Interviewer: A binder must make up for the water it strips from its target, and a site mixing greasy, polar and charged groups asks for a different partner for each. Here the target is the head-to-tail stopper from Caudoviricetes, and the design is a 68-residue minibinder.

The target sequence is: METKSGETTEQVAKQYTYKPLPVTAIQLTEENLWLVAAWTNSRIVRLGTKQDPIDVYEGLDLKTAAGMKRVNFGDYIMYDTQQEKFYRISKEVFESTFDEVA

The starting binder is: MNKSYYLREGALSPEELRFFREMMSEFGKSPEAQQSIIIVFYFAKDERRKGGDPDALDNLHADLKASQ

In silico complex, binder last:
Amino acid sequence: METKSGETTEQVAKQYTYKPLPVTAIQLTEENLWLVAAWTNSRIVRLGTKQDPIDVYEGLDLKTAAGMKRVNFGDYIMYDTQQEKFYRISKEVFESTFDEVA
Amino acid sequence: MNKSYYLREGALSPEELRFFREMMSEFGKSPEAQQSIIIVFYFAKDERRKGGDPDALDNLHADLKASQ
Repeated sequence: METKSGETTEQVAKQYTYKPLPVTAIQLTEENLWLVAAWTNSRIVRLGTKQDPIDVYEGLDLKTAAGMKRVNFGDYIMYDTQQEKFYRISKEVFESTFDEVA
Repeated sequence: MNKSYYLREGALSPEELRFFREMMSEFGKSPEAQQSIIIVFYFAKDERRKGGDPDALDNLHADLKASQ
């Protein structure tokens, strides 16, 4: 049980409140790997080579606005409906920047 | 299975915040455009942090200009 909610007066209380816009994202996990690959039409990446494949998956090769990018487990994928493009954002940047809507 | 997120206040430096507000003011005419700016801005920030495309923010500006 949380004993208190967030503080609205933590910083200088002026006209600071910029109302953040919600965005949607999916974190790539081993559990949702195949679903996300299907949604994004992405190639699943596994260890090894074509000649010596290893059944350990490392993530996805995702076509993004900036070309092909490797999506590692833990990274986030976002979809821009206006541009109709996918974006990969590293776990570290995403989680330091966004908070999940309860 | 999507989840919703919102931008944490204070995640941007004063310089970044000014740039972000300018992009929102100039190009954020619809909810879709506003979402687009958020997504691409943080993508560009992530790319620069990783030593990726140094022109990512300039590309964002060009993309927004081209779309509206």

What are we judging changes by?

Designer: Every structure and outcome here is a computed view of the interface, not a laboratory measurement.

Interviewer: Tell me if Y42->A, in the binder's second helix, compromises binding.

Designer: It doesn't; predicted binding is far stronger. The start has no reliable placement on the target, whereas this variant docks with A42 against target F98. I infer that tyrosine is too bulky to let the helix settle there. This becomes the running best.

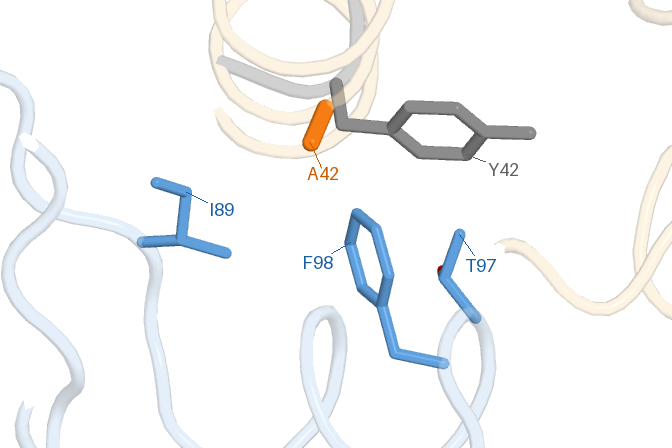
Y42->A beside target I89, T97 and F98, with the old side chain gray, the new one orange and target residues blue. The close-ups each come from a single predicted structure, whose polar contacts are dashed; some don't hold up in repeat predictions, and the text doesn't count them.

Interviewer: How would you characterise the impact of K3->M, in the binder's strand, on the bound state?

Designer: The modelled bound state is destabilised. Methionine keeps the backbone hydrogen bond with target A25 and touches target I26, but loses lysine's salt bridge to target E100. The greasy contact seems a poor trade for the charge pair, so K3 stays.

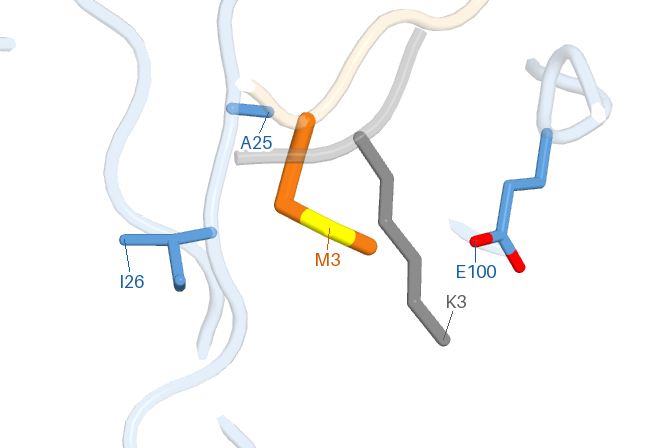
K3->M with target A25, I26 and E100.

Interviewer: State whether R8->K with E47->Y is favourable or unfavourable for binding.

Designer: Unfavourable, in the prediction. In the binder's loop, lysine preserves arginine's salt bridge to target D99 and backbone bond with target T97. On the second helix, E47 pairs with target K69 and R88, while tyrosine only grazes that lysine. The lost charge pairs are a plausible cause, though neither change is isolated. Both are dropped.

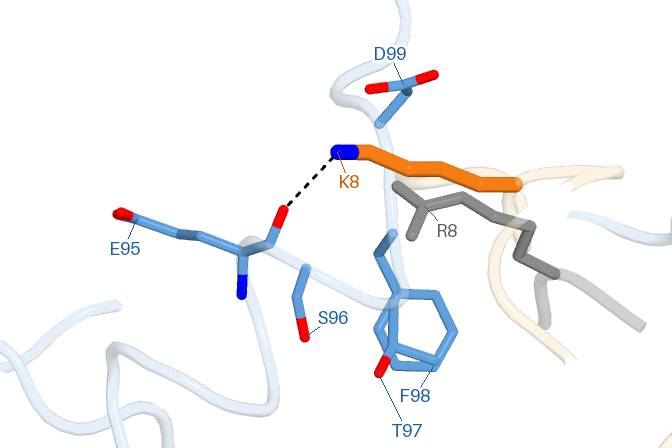
R8->K with target residues E95 through D99.

Interviewer: How should the variant with K45->L and D63->K rank against the running best?

Designer: Above it in predicted binding. On the second helix, K45 rests against target V93, and leucine reaches target T97 too, perhaps because a branched hydrocarbon suits their methyl groups. The salt bridge to target E92 passes from binder R49 to K50. Binder position 63, in the third helix, makes no lasting contact either way, but may contribute indirectly. Both changes join the running best.

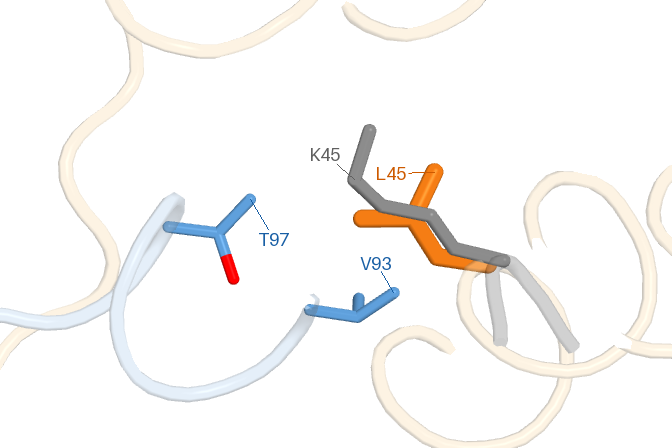
K45->L with target V93 and T97.

Interviewer: Pick the word for binding with S4->W and L45->Q: stronger or weaker?

Designer: Much weaker, as modelled. Tryptophan keeps the strand's backbone bond with target V101 and adds contact with target P22, V23 and T24. Glutamine, however, hardly reaches target V93 and leaves T97. Losing leucine's nonpolar fit may be the cost, or the bulky tryptophan may disturb the strand. Neither is kept.

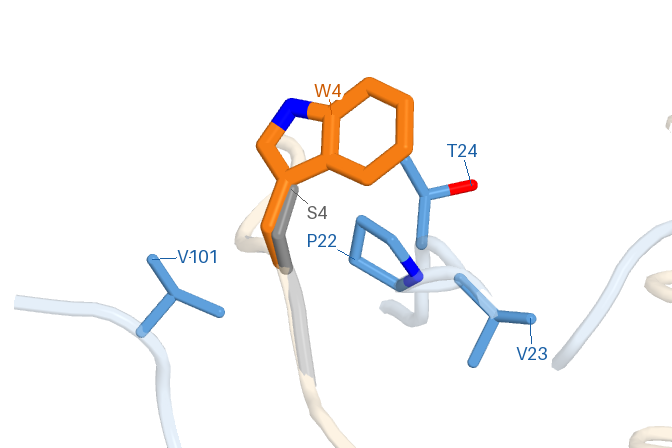
S4->W with target P22, V23, T24 and V101.

Interviewer: Tell me if L7->A with E47->R compromises binding.

Designer: Yes, predicted binding suffers badly. L7, in the binder's strand, lies against target T97 and F98, which alanine scarcely reaches. Arginine reverses the charge at binder position 47, losing the salt bridge to target K69 and finding no steady partner. Either loss could matter, and the running best stands.

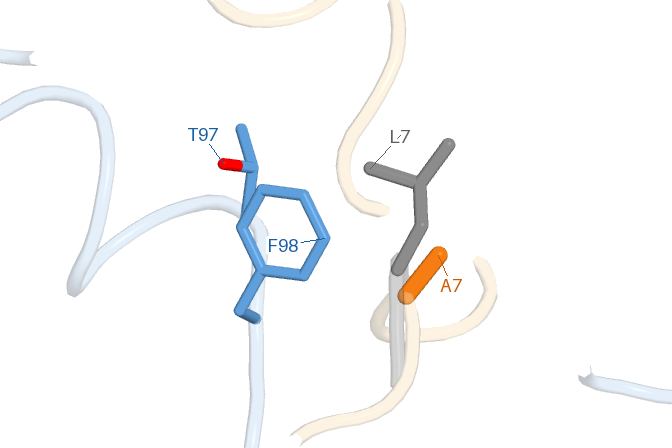
L7->A with target T97 and F98.

Interviewer: What do I38->T and L45->Y, both on the second helix, do to the bound state?

Designer: They greatly destabilise it in the model. I38 sits against target L21, V23 and F98, and the smaller, more polar threonine loses L21. Tyrosine still meets target V93 and T97, though touching the same residues need not mean fitting as well. I suspect poorer hydrophobic packing, without being able to divide the blame. Both are discarded.

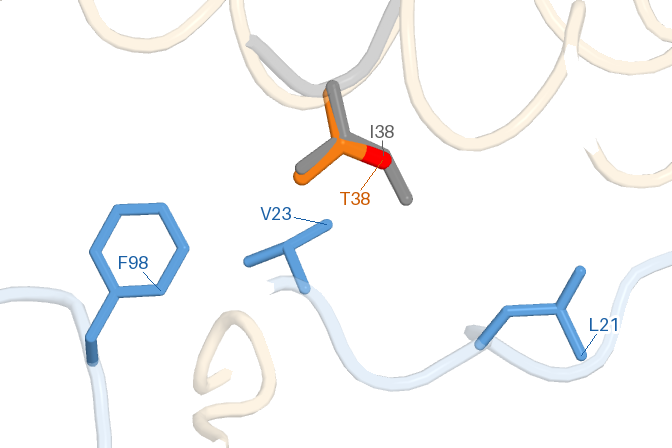
I38->T with target L21, V23 and F98.

Interviewer: Is I38->Y with I39->A favourable or unfavourable?

Designer: Unfavourable for computed binding. Despite its size, tyrosine retains only target V23, losing L21 and F98. Next along the helix, alanine keeps target M78 and Y87 but loses D80. Isoleucine's shape appears to suit this largely nonpolar surface, and both isoleucines stay.

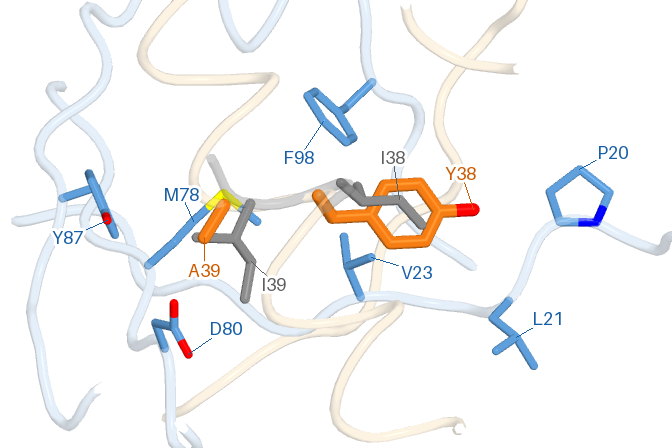
I38->Y and I39->A with target L21, V23, M78, D80, Y87 and F98.

Interviewer: Where does Y5->H, in the strand, rank against the running best?

Designer: Far below it in predicted binding. Tyrosine bonds through its backbone to target V23 and nestles among target A25, Y76, F94, F98, D99 and E100. Histidine keeps the bond but loses target A25, Y76 and D99. Its smaller, more polar ring probably fills this aromatic-rich site poorly, so Y5 remains.

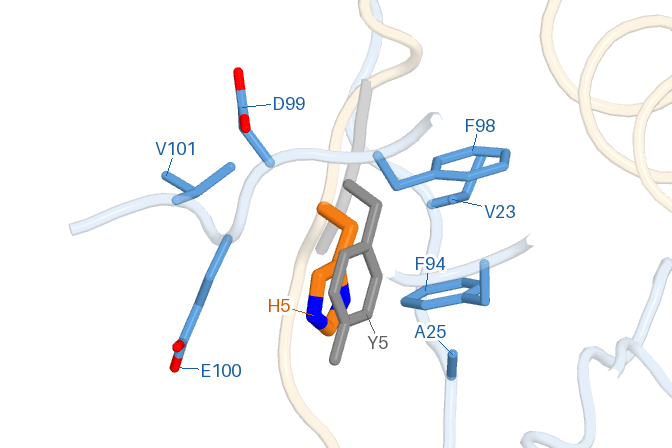
Y5->H with target V23, A25, F94, F98, D99 and E100.

Interviewer: Stronger or weaker with L7->Q and Q35->I?

Designer: Far weaker by prediction, and the binder docks differently. Binder position 7 leaves target T97 and F98 for W34, I44, R46 and Y57. On the second helix, Q35 touches target L21 and V23 and hydrogen-bonds to the backbone of target P22. Isoleucine's side chain cannot make that bond, and ends up by target T24, A25, I26 and W39. These contacts reflect the whole binder moving, so they say little about either change alone. Neither is kept.

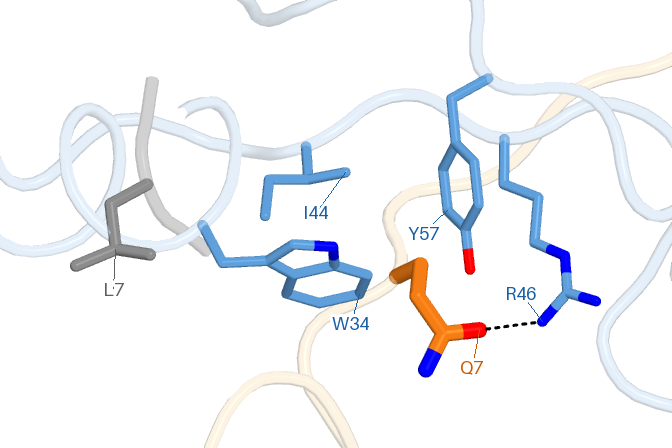
L7->Q with target W34, I44, R46 and Y57, the old binder laid onto the new pose.

Interviewer: Tell me if Y6->R with L17->R compromises binding.

Designer: No, predicted binding is about the same. In the strand, arginine gives up tyrosine's packing against target P20, L21 and P22, but touches target K19 and hydrogen-bonds to the P20 backbone. The backbone bond with target D99 survives, and may matter more than the ring. Binder position 17, in the first helix, has no steady contact before or after. The running best is unchanged.

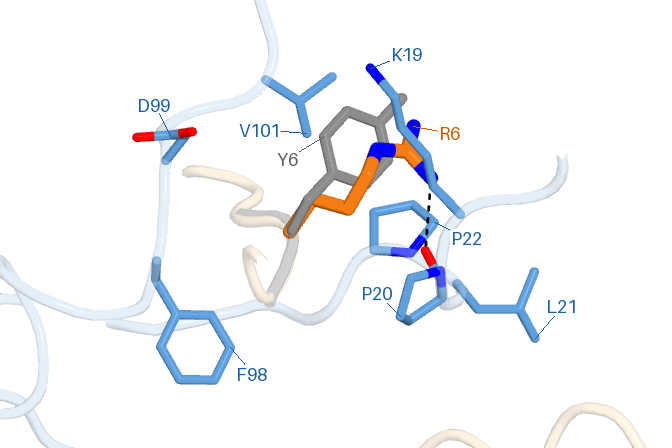
Y6->R with target K19, P20, L21, P22, D99 and V101.

Interviewer: How would you characterise the bound state with I37->A and F43->V?

Designer: Destabilised, according to the model. On the second helix, F43 spans target A66 and Y87, while valine reaches only Y87. Binder position 37 has no stable target contact in either form, though trimming it might loosen the binder's own fold. The round cannot separate these effects, and both changes are dropped.

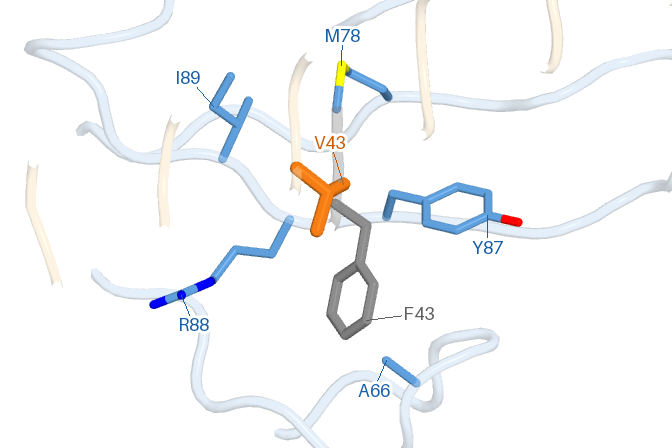
F43->V with target A66, M78, Y87, R88 and I89.

Interviewer: State whether K3->M with A11->T is favourable or unfavourable.

Designer: Strongly unfavourable in the prediction, with no trustworthy pose left. Methionine cannot form the salt bridge to target E100, and threonine adds bulk where the binder's loop meets target T97. K3->M alone costs less in its earlier round, which suggests that threonine adds harm, but the background design differs too. Neither is carried forward.

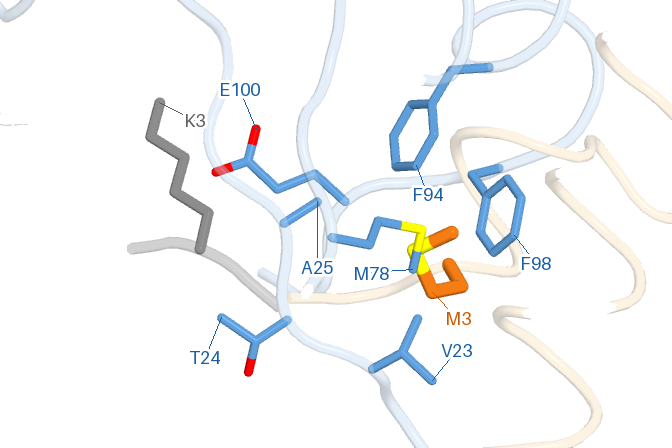
K3->M near target V23, T24, A25 and E100, the variant laid onto the earlier design's pose.

Interviewer: How should K3->A with Q35->R be ranked?

Designer: Far below the running best in expected binding. The variant finds no convincing placement, so there are no new contacts to read. Alanine removes the charge facing target E100, and arginine may be too long for glutamine's niche by target P22. Both are set aside.

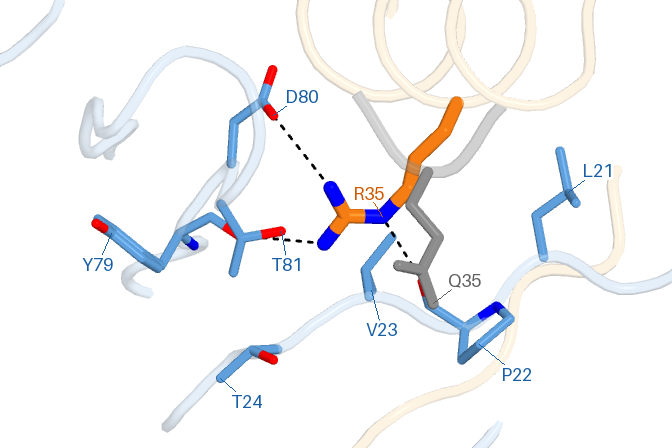
Q35->R with target L21, P22, V23, T24, Y79, D80 and T81.

Interviewer: Pick the word for K3->R with S4->D: stronger or weaker?

Designer: Much weaker, as computed, and again the placement is uncertain. Arginine keeps the positive charge, so that alone is not enough here. Its shape may fit poorly, or aspartate, replacing the serine that pairs with target V101, may be repelled by nearby target acids. No contacts settle the question, and neither change stays.

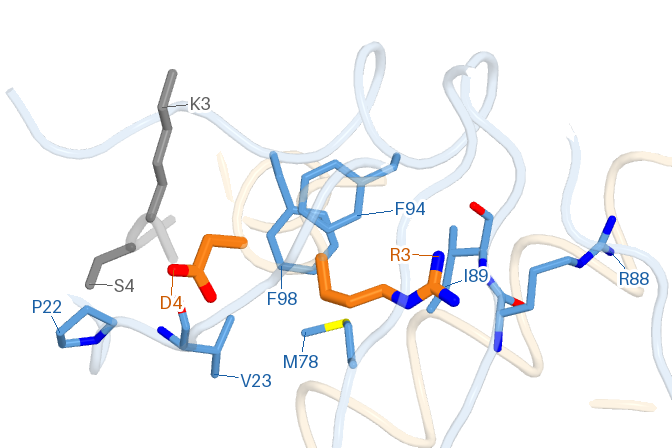
K3->R and S4->D with target P22, V23, M78, R88, I89, F94 and F98, the variant laid onto the earlier design's pose.

Interviewer: Tell me if Y5->L compromises binding.

Designer: Yes, predicted binding falls, though less than with histidine. Leucine still touches target F94, F98 and E100, but the strand pairing slips: binder position 5 bonds with target L21 instead of V23, and binder K3 with target V23 instead of A25. A greasy side chain seems a partial substitute, while tyrosine may also hold the strand in register. Y5 stays.

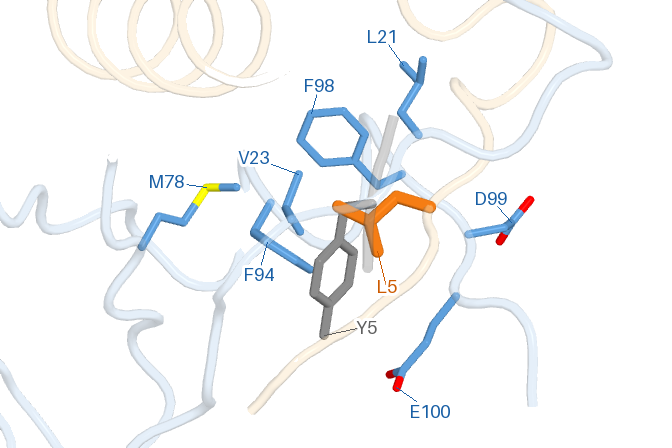
Y5->L with target L21, V23, M78, F94, F98, D99 and E100.

Interviewer: Which design ranks highest overall?

Designer: The one carrying Y42->A, K45->L and D63->K. Its interface is confidently modelled, and its predicted binding is far better than the start's.

Its sequence is: MNKSYYLREGALSPEELRFFREMMSEFGKSPEAQQSIIIVFAFALDERRKGGDPDALDNLHAKLKASQ

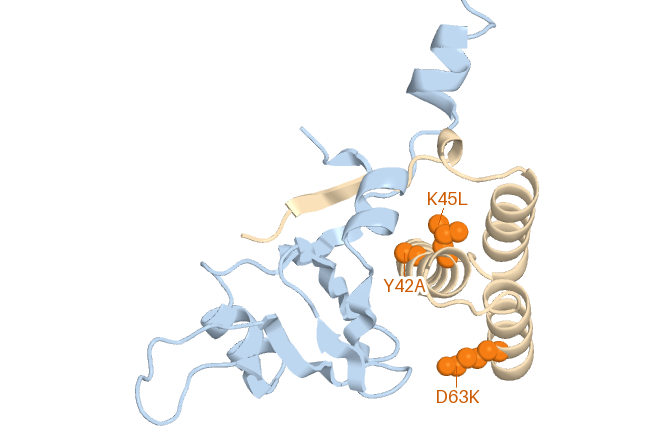
The whole final complex, with the target pale blue, the binder pale orange and the side chains that differ from the start as orange spheres.

Interviewer: What does this target want from a binder?

Designer: The predictions favour a strand and a helix working together. Binder positions 3 to 8 make backbone bonds with target V23 and A25 on one side and target T97, D99 and V101 on the other. Single changes support lysine at 3, facing target E100, and tyrosine at 5, among the target's aromatics. Paired changes suggest keeping leucine at 7, while position 6 appears to tolerate arginine.

On the binder's helix, they favour a small residue at 42, against target F98. Less directly, they support nonpolar packing around it from I38, I39, F43 and L45. Polar contacts complete the modelled interface: binder Q35 bonds to the target backbone, and binder R8, D46, E47 and K50 pair with target D99, R88, K69 and E92 respectively. The predictions argue against a bulky ring at 42, against shrinking the helix's hydrophobic contacts or making them polar, and against removing or reversing the paired charges at binder positions 3 and 47.